# Sequence changes in a nanobody against the DNA repair protein RadC from *Desulfovibrio*

## The starting design and how it sits

The target was the DNA repair protein RadC from *Desulfovibrio*, possibly one domain of it. The binder was a nanobody, numbered sequentially along the chain. Both the structures and the binding changes below are a computational model's predictions; none of them was measured.

Target sequence: MARHAAAPLLQGKEIATPQAVAEMARARLAGSQQEECWLAMVNAGNRLMAWERLRQGNVESVPLLPRDVLEPALRYKASGIILVHNHPGGQTRPSQPDIIFTNTVRELAVNMGLRFLDHVIVTDNGCYSICQCRHL

Starting nanobody sequence: QVQLVESGGGLVRPGGSLRLSCAASGSISSLFSVGWYRQAPGKQRELVARILSSGFANYADSVKGRFTISRDNAKNAVYLQMNSLKPEDTAVYYCNAIRASGSVSKYWGQGTQVTVSS

Folding the sequences together gives this model.
């Protein structure tokens, strides 16, 4: 149930850039009361292959781990990934745990031959690119 | 520091089988992944198979369906069962581990030779 079909998600956009993915995610996560983390998986041409929910913040389960990101990417044979999560409180700036997690996932992705394109925070107030260190 | 020791290599005829073993000096359950790479003479090292701490395994297309990676956490060992071997599989096979506690660290074994020839 965490998986969504990729084709209708970008509505006429062929390239799943961090900006395009952020816009899609903001629309889909509008009004969400929970922190959710999603993974966009792209092919070598940066077209979206899959869009999966990795975690919901209120679920009693093990914490989101780097393997929870990389396993779907390997299963889909993705060329690149974009991480996305929302902050229900509207804060677009990343927390220190967000930054540490991003760095670990990026290093693992590189070691496994996978491009790490971005980690984007989306809120009703805007979107922030962790990798570009700027608002989108 | 994790030390990795490969064993099980050797000479085998086309169509034959071998089982490689990789023994780790520490707990493999704490490692992000353990896997096998190979390098033939004059070629770059390439992934063969890897298994994540979750048990998820992925394979190079050239070996899928013929090779199976498995792990035994109690023995701190990872195995590569290689069936239907071809001359193209001839290479030095290296065990690799990635640890992701804090920073990301990689470890390599010394390698074991696999030769497939008639």
């Amino acid at each position: 149930m965490a998986r969504h079909a990729a084709a209708p998600l970008l509505q006429g956009k062929e390239i799943a850039t961090p900006q395009a993915v952020a816009e899609m995610a903001r629309a889909r996560l509008a009004g969400s009361q929970q922190e959710e983390c999603w993974l966009a998986m792209v092919n070598a041409g940066n077209r979206l292959m899959a869009w999966e929910r990795l975690r919901q913040g209120n679920v009693e389960s093990v914490p989101l781990l780097p393997r929870d990101v990389l396993e779907p990417a390997l299963r889909y044979k993705a060329s690149g990934i974009i991480l996305v999560h929302n902050h229900p409180g509207g804060q677009t700036r990343p927390s220190q745990p967000d930054i540490i997690f991003t760095n670990t996932v990026r290093e693992l992705a590189v070691n496994m031959g996978l491009r790490f394109l971005d980690h984007v925070i989306v809120t009703d107030n805007g979107c922030y690119s962790i990798c570009q260190c700027r608002h989108l | 520091q994790v030390q990795l020791v490969e064993s099980g290599g050797g000479l085998v005829r086309p169509g034959g089988s071998l089982r490689l073993s990789c023994a780790a000096s520490g707990s493999i359950s704490s490692l992000f992944s353990v896997g096998w790479y190979r390098q033939a003479p004059g070629k770059q090292r390439e992934l063969v198979a890897r298994i994540l701490s979750s048990g998820f395994a992925n394979y190079a297309d050239s070996v899928k369906g013929r090779f199976t990676i498995s792990r035994d956490n109690a023995k701190n060992a990872v195995y590569l069962q290689m069936n239907s071997l071809k001359p193209e599989d001839t290479a030095v096979y290296y065990c690799n581990a990635i640890r992701a506690s804090g920073s990301v660290s990689k470890y390599w074994g010394q390698g074991t030779q696999v030769t497939v020839s008639s």

In the modelled complex, the nanobody lay against target helices carrying P66, R67, L70, E71, L74 and R75 on one side and E107, L108, N111 and M112 on the other, with K77 in a nearby loop. Binder F32, in CDR1, sat against R67, L70, L108 and M112. In CDR2, R50 touched M112, L52 touched E71, S53 and S54 hydrogen-bonded to R67 and E71, and F56 covered E71, L74 and R75. In CDR3, A100 met L108, V104 met E107 and L108, and K106 hydrogen-bonded to N111. Framework residue D61 formed a salt bridge with K77, while K64 placed a second positive charge near that lysine.

Each step changed two binder residues in the current lead, and a pair was carried forward only if predicted to improve binding.

## Step 1: S54R and I98R

S54 in CDR2 hydrogen-bonded to target E71, and I98 in CDR3 made only slight contact with L108 and N111. The binding call for S54R with I98R against the target was a predicted loss, and a large one, so the starting design remained the lead. Neither arginine could be placed reliably. R54 might have been expected to suit the acidic E71, so charge alone does not explain the result; the bulk of two long side chains may have been harder to accommodate.

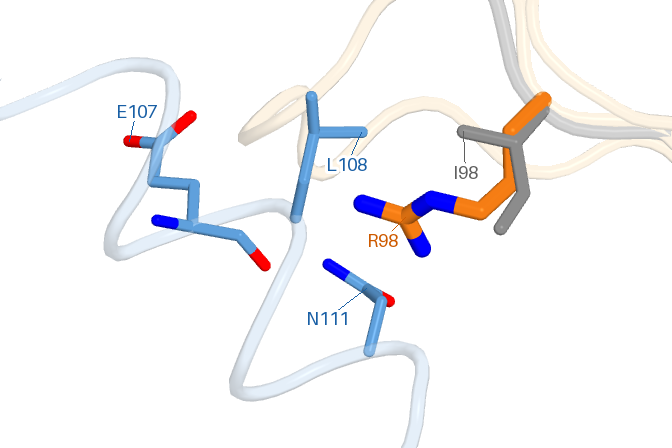
Close-up of I98R laid onto the earlier design's pose, with the old side chain gray, the new one orange and target residues E107, L108 and N111 blue. Dashes in these pictures mark polar contacts in a single prediction; the text goes by what most predictions agree on, which may be fewer bonds.

## Step 2: R50H and N58S

Both residues belong to CDR2. R50 lay against target M112, and N58 only grazed L74. Given R50H and N58S, the variant was expected to fall short of the current lead in binding the target, and it was set aside. The model gave no dependable position for either new side chain. Both replacements are smaller than the originals, so lost reach is a possible cause, but the two effects could not be separated.

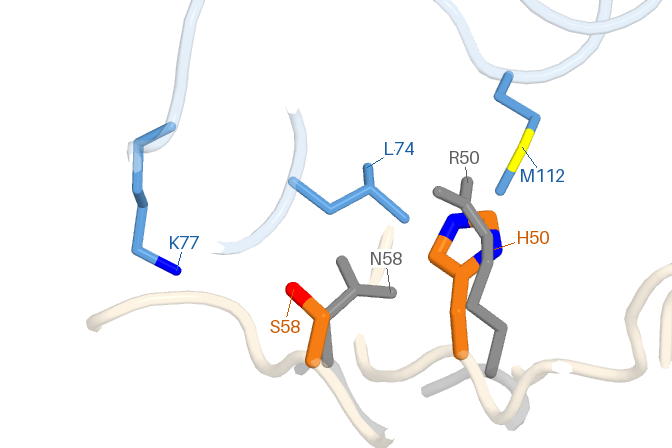
Close-up of R50H and N58S, with target residues L74, K77 and M112.

## Step 3: F32M and F56Y

F32 in CDR1 rested on target R67, L70, L108 and M112, and F56 in CDR2 covered E71, L74 and R75. With F32M and F56Y, the binder was predicted to hold the target far less firmly, and the lead did not change. The positions of M32 and Y56 were both uncertain. Methionine is greasy but lacks an aromatic ring, and tyrosine adds a polar hydroxyl; either difference may have mattered.

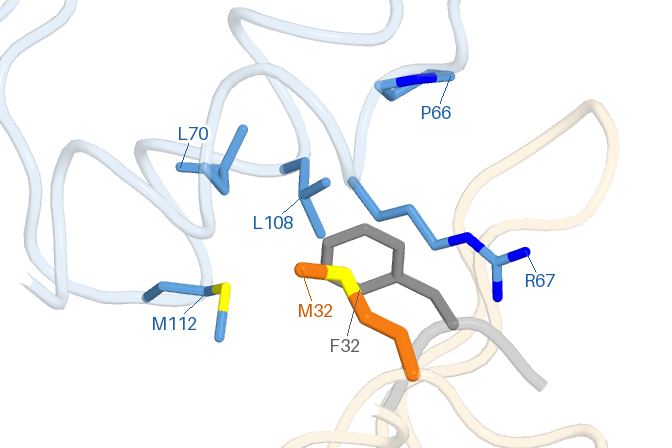
Close-up of F32M, with target residues P66, R67, L70, L108 and M112.

## Step 4: F32K and R50Y

This pair again replaced F32, with its contacts to target R67, L70, L108 and M112, together with R50, which touched M112. F32K with R50Y yielded a binder that, compared to the current lead, was predicted to grip the target much less firmly. It was not kept. No trustworthy placement emerged for K32 or Y50. A likely contributor was the lysine's positive charge, brought to a largely greasy patch that also contains the positively charged R67.

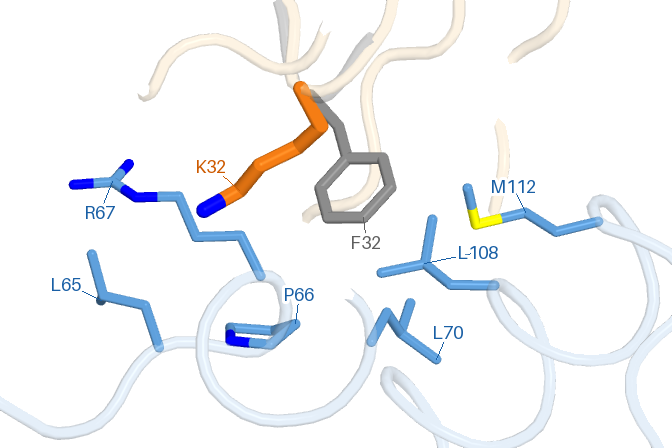
Close-up of F32K laid onto the earlier design's pose, with target residues L65, P66, R67, L70, L108 and M112.

## Step 5: R50K and S54Y

R50 touched target M112, and S54 hydrogen-bonded to E71. The model estimated that R50K with S54Y greatly diminished binding, leaving the starting design in the lead. Neither new residue settled into a well-defined position. R50K preserved the positive charge, whereas S54Y exchanged a small side chain for a large aromatic one. Crowding at position 54 is therefore a plausible cause, though not an isolated one.

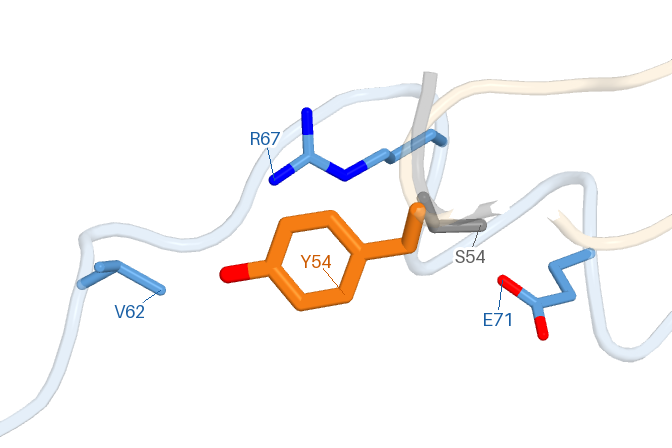
Close-up of S54Y laid onto the earlier design's pose, with target residues V62, R67 and E71.

## Step 6: F32R and S53T

F32 made its broad contact with target R67, L70, L108 and M112, while S53 in CDR2 hydrogen-bonded to R67. As a result of F32R and S53T, predicted affinity decreased sharply, and neither change was carried forward. The model was unsure where R32 and T53 would sit. Threonine keeps serine's hydroxyl and adds little bulk. Arginine, by contrast, brings a positive charge toward target R67, which probably made it the more disruptive of the two.

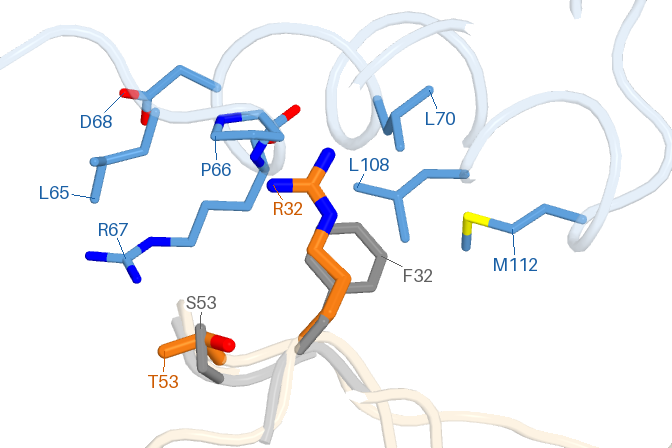
Close-up of F32R and S53T laid onto the earlier design's pose, with target residues L65, P66, R67, D68, L70, L108 and M112.

## Step 7: S103K and K106S

Both residues lie in CDR3. S103 had no lasting contact with the target, whereas K106 hydrogen-bonded to target N111 and lay against it. The binding call for S103K with K106S against the target was a predicted gain. Both changes were carried forward, so the current lead now had K103 and S106. K103 still made no lasting contact, and S106 only brushed N111. The visible contacts had weakened, so they do not explain the improvement.

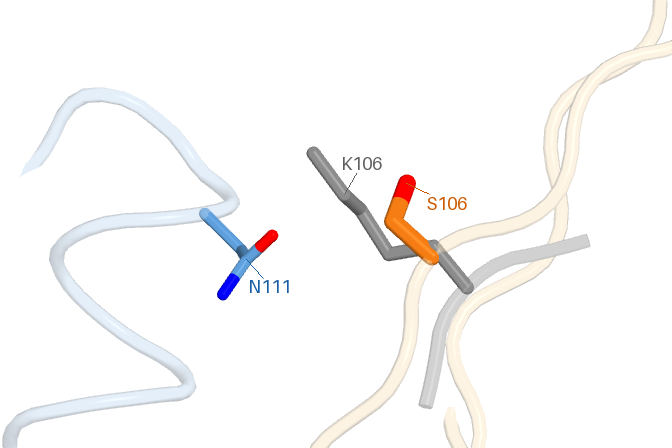
Close-up of K106S, with target residue N111.

## Step 8: F32H and I98L

In the new lead, F32 touched target P66 as well as R67, L70, L108 and M112, and I98 lay against N111. Given F32H and I98L, the variant was expected to fall far short of the current lead in binding the target, so the lead stayed as it was. Neither H32 nor L98 had a clear modelled position. Leucine is about as greasy as isoleucine, whereas histidine is more polar than phenylalanine, a poorer match for the greasy residues around position 32.

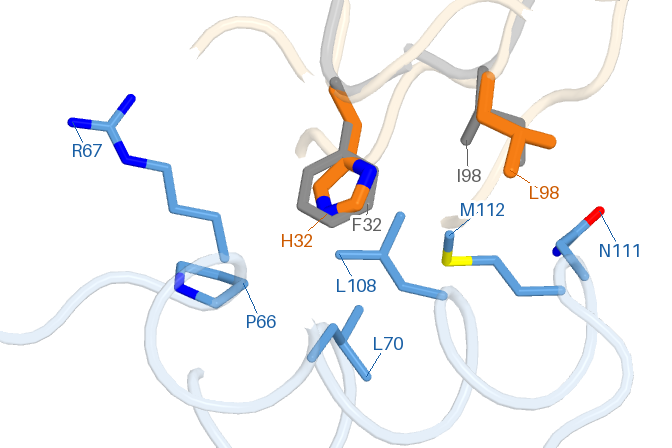
Close-up of F32H and I98L laid onto the earlier design's pose, with target residues P66, R67, L70, L108, N111 and M112.

## Step 9: S53I and V104D

S53 hydrogen-bonded to target R67, and V104 in CDR3 lay against E107 and L108. With S53I and V104D, the binder was predicted to hold the target far less firmly, and the pair was dropped. The model could not say with any assurance where I53 or D104 belonged. Isoleucine's side chain cannot hydrogen-bond to R67, and D104 would put a negative charge near the negative E107. Both probably hurt, in unknown proportion.

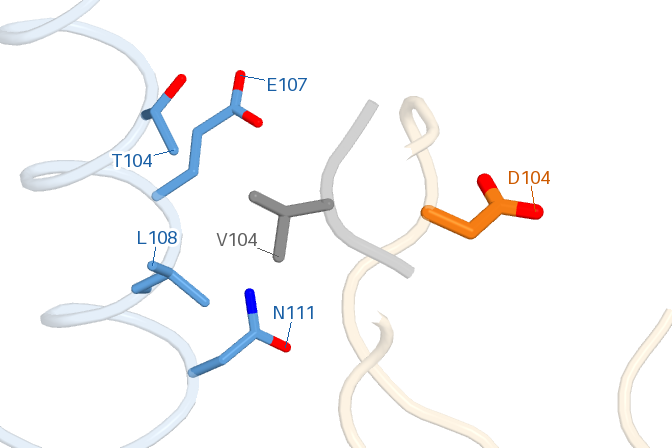
Close-up of V104D laid onto the earlier design's pose, with target residues T104, E107, L108 and N111.

## Step 10: L52S and I98S

L52 in CDR2 lay against target E71 and L74, and I98 lay against N111. L52S with I98S yielded a binder that, compared to the current lead, was predicted to grip the target much less firmly. The lead was retained. Both serines were left without a firm placement. Each change replaced a sizeable greasy side chain with a small polar one, so lost greasy surface is the likeliest reason.

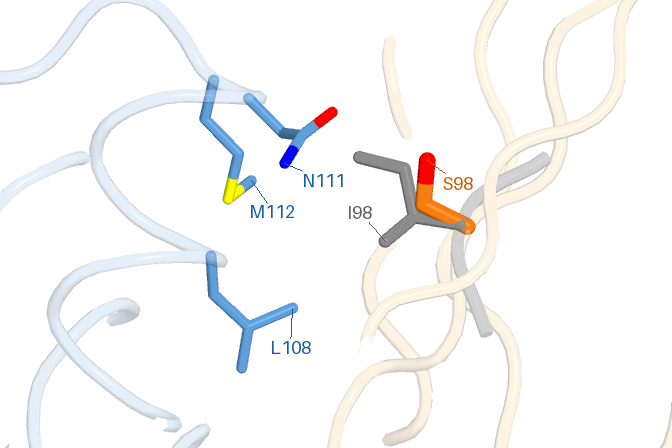
Close-up of I98S laid onto the earlier design's pose, with target residues L108, N111 and M112.

## Step 11: F32Y and S54Y

F32 touched target P66, R67, L70, L108 and M112, and S54 hydrogen-bonded to E71. The model estimated that F32Y with S54Y greatly diminished binding, so neither tyrosine entered the lead. Their positions were poorly defined. Y32 keeps the aromatic ring and adds only a hydroxyl, while Y54 is far bulkier than serine. Either the added polarity at 32 or the added size at 54 could be responsible.

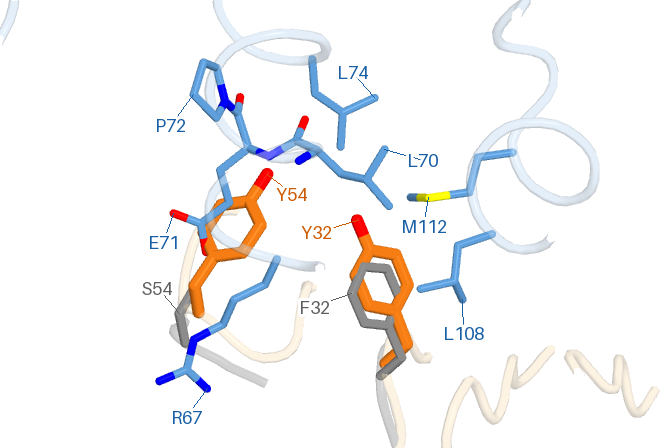
Close-up of F32Y and S54Y laid onto the earlier design's pose, with target residues R67, L70, E71, P72, L74, L108 and M112.

## Step 12: R50Y and S106N

R50 lay against target M112, and S106, carried from step 7, only brushed N111. As a result of R50Y and S106N, predicted affinity decreased, and the lead kept R50 and S106. Here the new contacts were resolved: Y50 reached both L74 and M112, and N106 hydrogen-bonded to N111. Elsewhere, however, binder D61 lost its salt bridge with target K77. That loss may have outweighed the local gains.

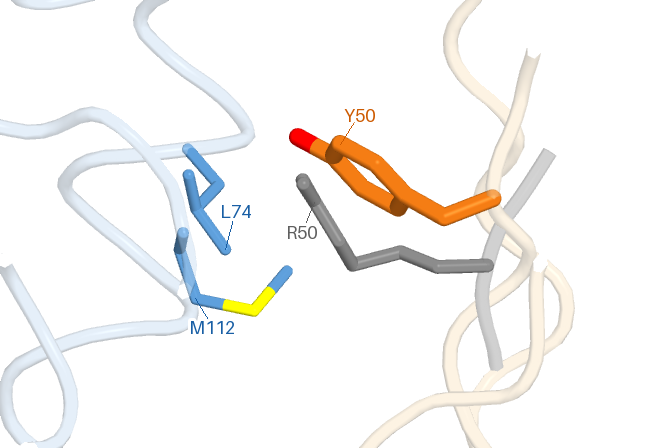
Close-up of R50Y, with target residues L74 and M112.

## Step 13: S53D and N58D

S53 hydrogen-bonded to target R67, and N58 only grazed L74. The binding call for S53D with N58D against the target was a large predicted loss, and the lead was unchanged. Neither aspartate was positioned convincingly. D53 would bring a negative charge toward the positive R67, a reasonable match, whereas D58 would bring one toward the greasy L74. The second is the likelier problem, though this step could not separate them.

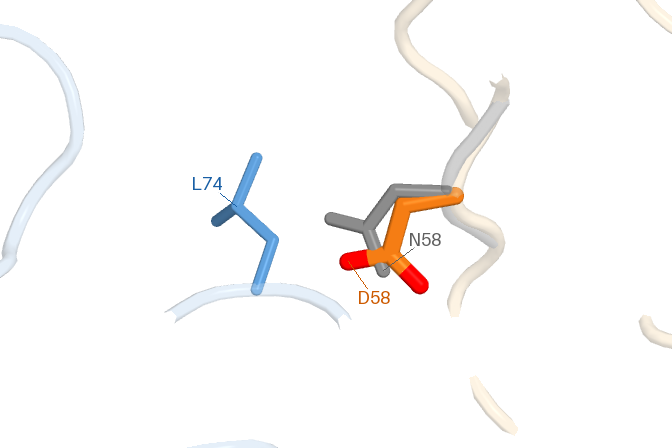
Close-up of N58D laid onto the earlier design's pose, with target residue L74.

## Step 14: F32N and F56N

F32 covered target P66, R67, L70, L108 and M112, and F56 covered E71, L74 and R75. Given F32N and F56N, the variant was expected to fall far short of the current lead in binding the target, and both phenylalanines stayed. The asparagines had no settled modelled position. Two large aromatic side chains had become small polar ones, which probably left much of the target's greasy surface poorly covered.

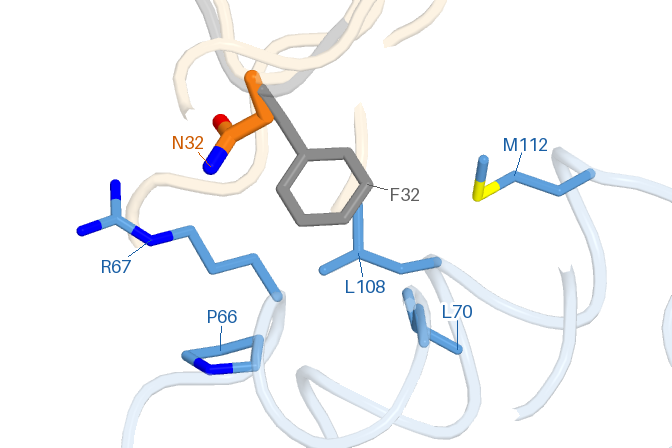
Close-up of F32N laid onto the earlier design's pose, with target residues P66, R67, L70, L108 and M112.

## Step 15: F32I and F56A

The same two phenylalanines, with the same target contacts, were replaced by greasy but non-aromatic residues. With F32I and F56A, the binder was predicted to hold the target far less firmly, and the lead stood. I32 and A56 were both placed without confidence. Since neither change added polarity, the loss of aromatic rings and of size is the more likely reason.

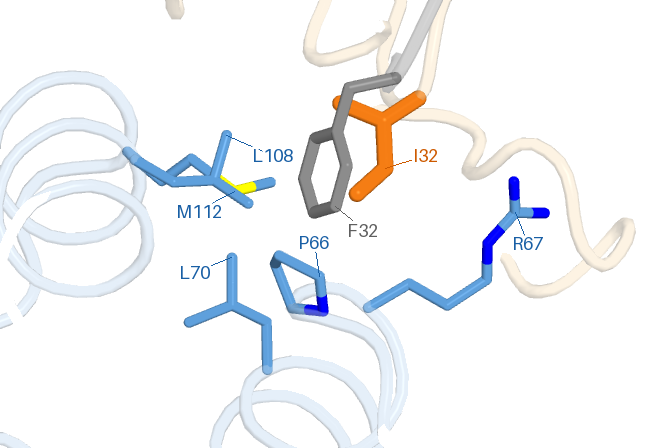
Close-up of F32I, with target residues P66, R67, L70, L108 and M112.

## Step 16: F56H and A100G

F56 lay against target E71, L74 and R75, and A100 in CDR3 lay against L108. F56H with A100G yielded a binder that, compared to the current lead, was predicted to grip the target much less firmly, so it was not adopted. H56 made only faint contact with E71 and R75 and none with L74, and G100 just skimmed L108. Binder I98 gained contact with M112, but this apparently did not compensate for the lost greasy contact.

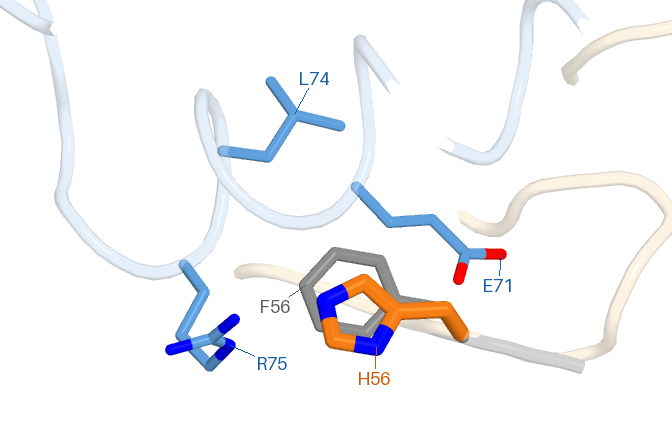
Close-up of F56H, with target residues E71, L74 and R75.

## Step 17: S53L and A100T

S53 hydrogen-bonded to target R67, and A100 lay against L108. The model estimated that S53L with A100T diminished binding, and the lead kept S53 and A100. L53 made only marginal contact with R67, while T100 still lay against L108. The loss of the polar contact with R67 is the clearest difference, since a leucine side chain cannot hydrogen-bond.

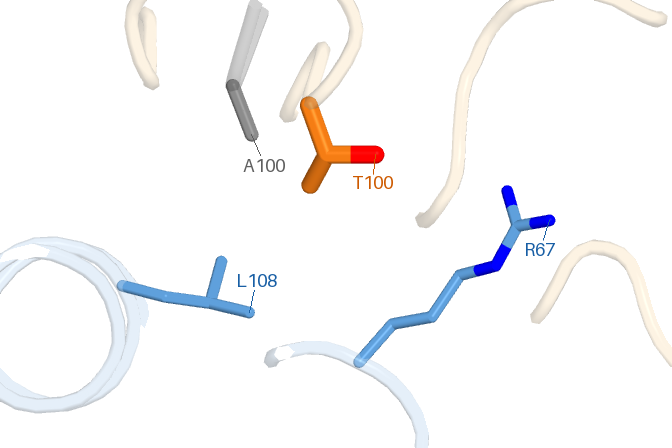
Close-up of A100T, with target residues R67 and L108.

## Step 18: S53D and I98L

S53 hydrogen-bonded to target R67, and I98 lay against N111. As a result of S53D and I98L, predicted affinity increased, and both changes were carried forward. D53 formed a salt bridge with R67, pairing opposite charges, and L98 lay against L108, N111 and M112, a wider contact than I98 had made. Both new contacts are plausible contributors, but their shares are unknown.

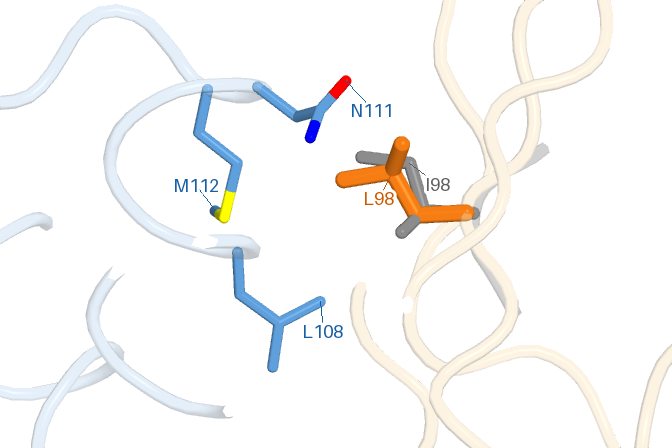
Close-up of I98L, with target residues L108, N111 and M112.

## The final design

The step 18 variant was the best overall. It carried S53D, I98L, S103K and K106S, and was predicted to bind far better than the starting design, with moderate confidence in the modelled interface.

Final nanobody sequence: QVQLVESGGGLVRPGGSLRLSCAASGSISSLFSVGWYRQAPGKQRELVARILDSGFANYADSVKGRFTISRDNAKNAVYLQMNSLKPEDTAVYYCNALRASGKVSSYWGQGTQVTVSS

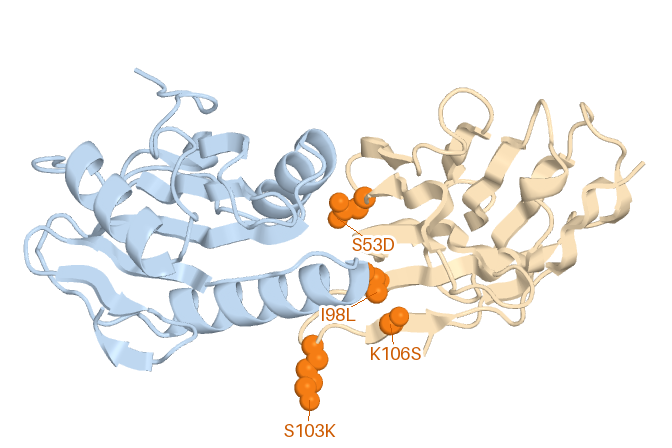
The whole final complex, with the target pale blue, the binder pale orange and the side chains that differ from the start shown as orange spheres.

## What this target wants from a binder

The predictions favor a large aromatic side chain at binder position 32, facing target P66, R67, L70, L108 and M112. Methionine, lysine, arginine, histidine, tyrosine, asparagine and isoleucine all accompanied large predicted losses there, though always beside a second change. Phenylalanine was likewise favored at 56, against E71, L74 and R75, over tyrosine, asparagine, alanine and histidine, with the same caution.

Around R67, position 53 appears to want a polar or negatively charged side chain. Aspartate appeared in both a losing and a winning pair, so its value may depend on its partner; isoleucine and leucine appeared only in losing ones. At 54, the small serine facing E71 was favored over arginine and tyrosine.

At 98, leucine also had mixed results, losing beside F32H and winning beside S53D, while arginine and serine only lost. A greasy side chain therefore looks suitable near L108, N111 and M112. The predictions also favor keeping L52, A100 and V104, and avoiding a negative charge near E107. R50 was best left alone, as histidine, lysine and tyrosine all came with losses, and so was N58. The salt bridge from D61 to K77 seems worth preserving.

The benefit of S103K with K106S remains unexplained by contacts, and should be read as a property of the pair. More broadly, the predictions favor greasy, well-filled contacts across the helices, with charge placed only where the target offers its opposite, and even then tested, since S54R did not help beside E71.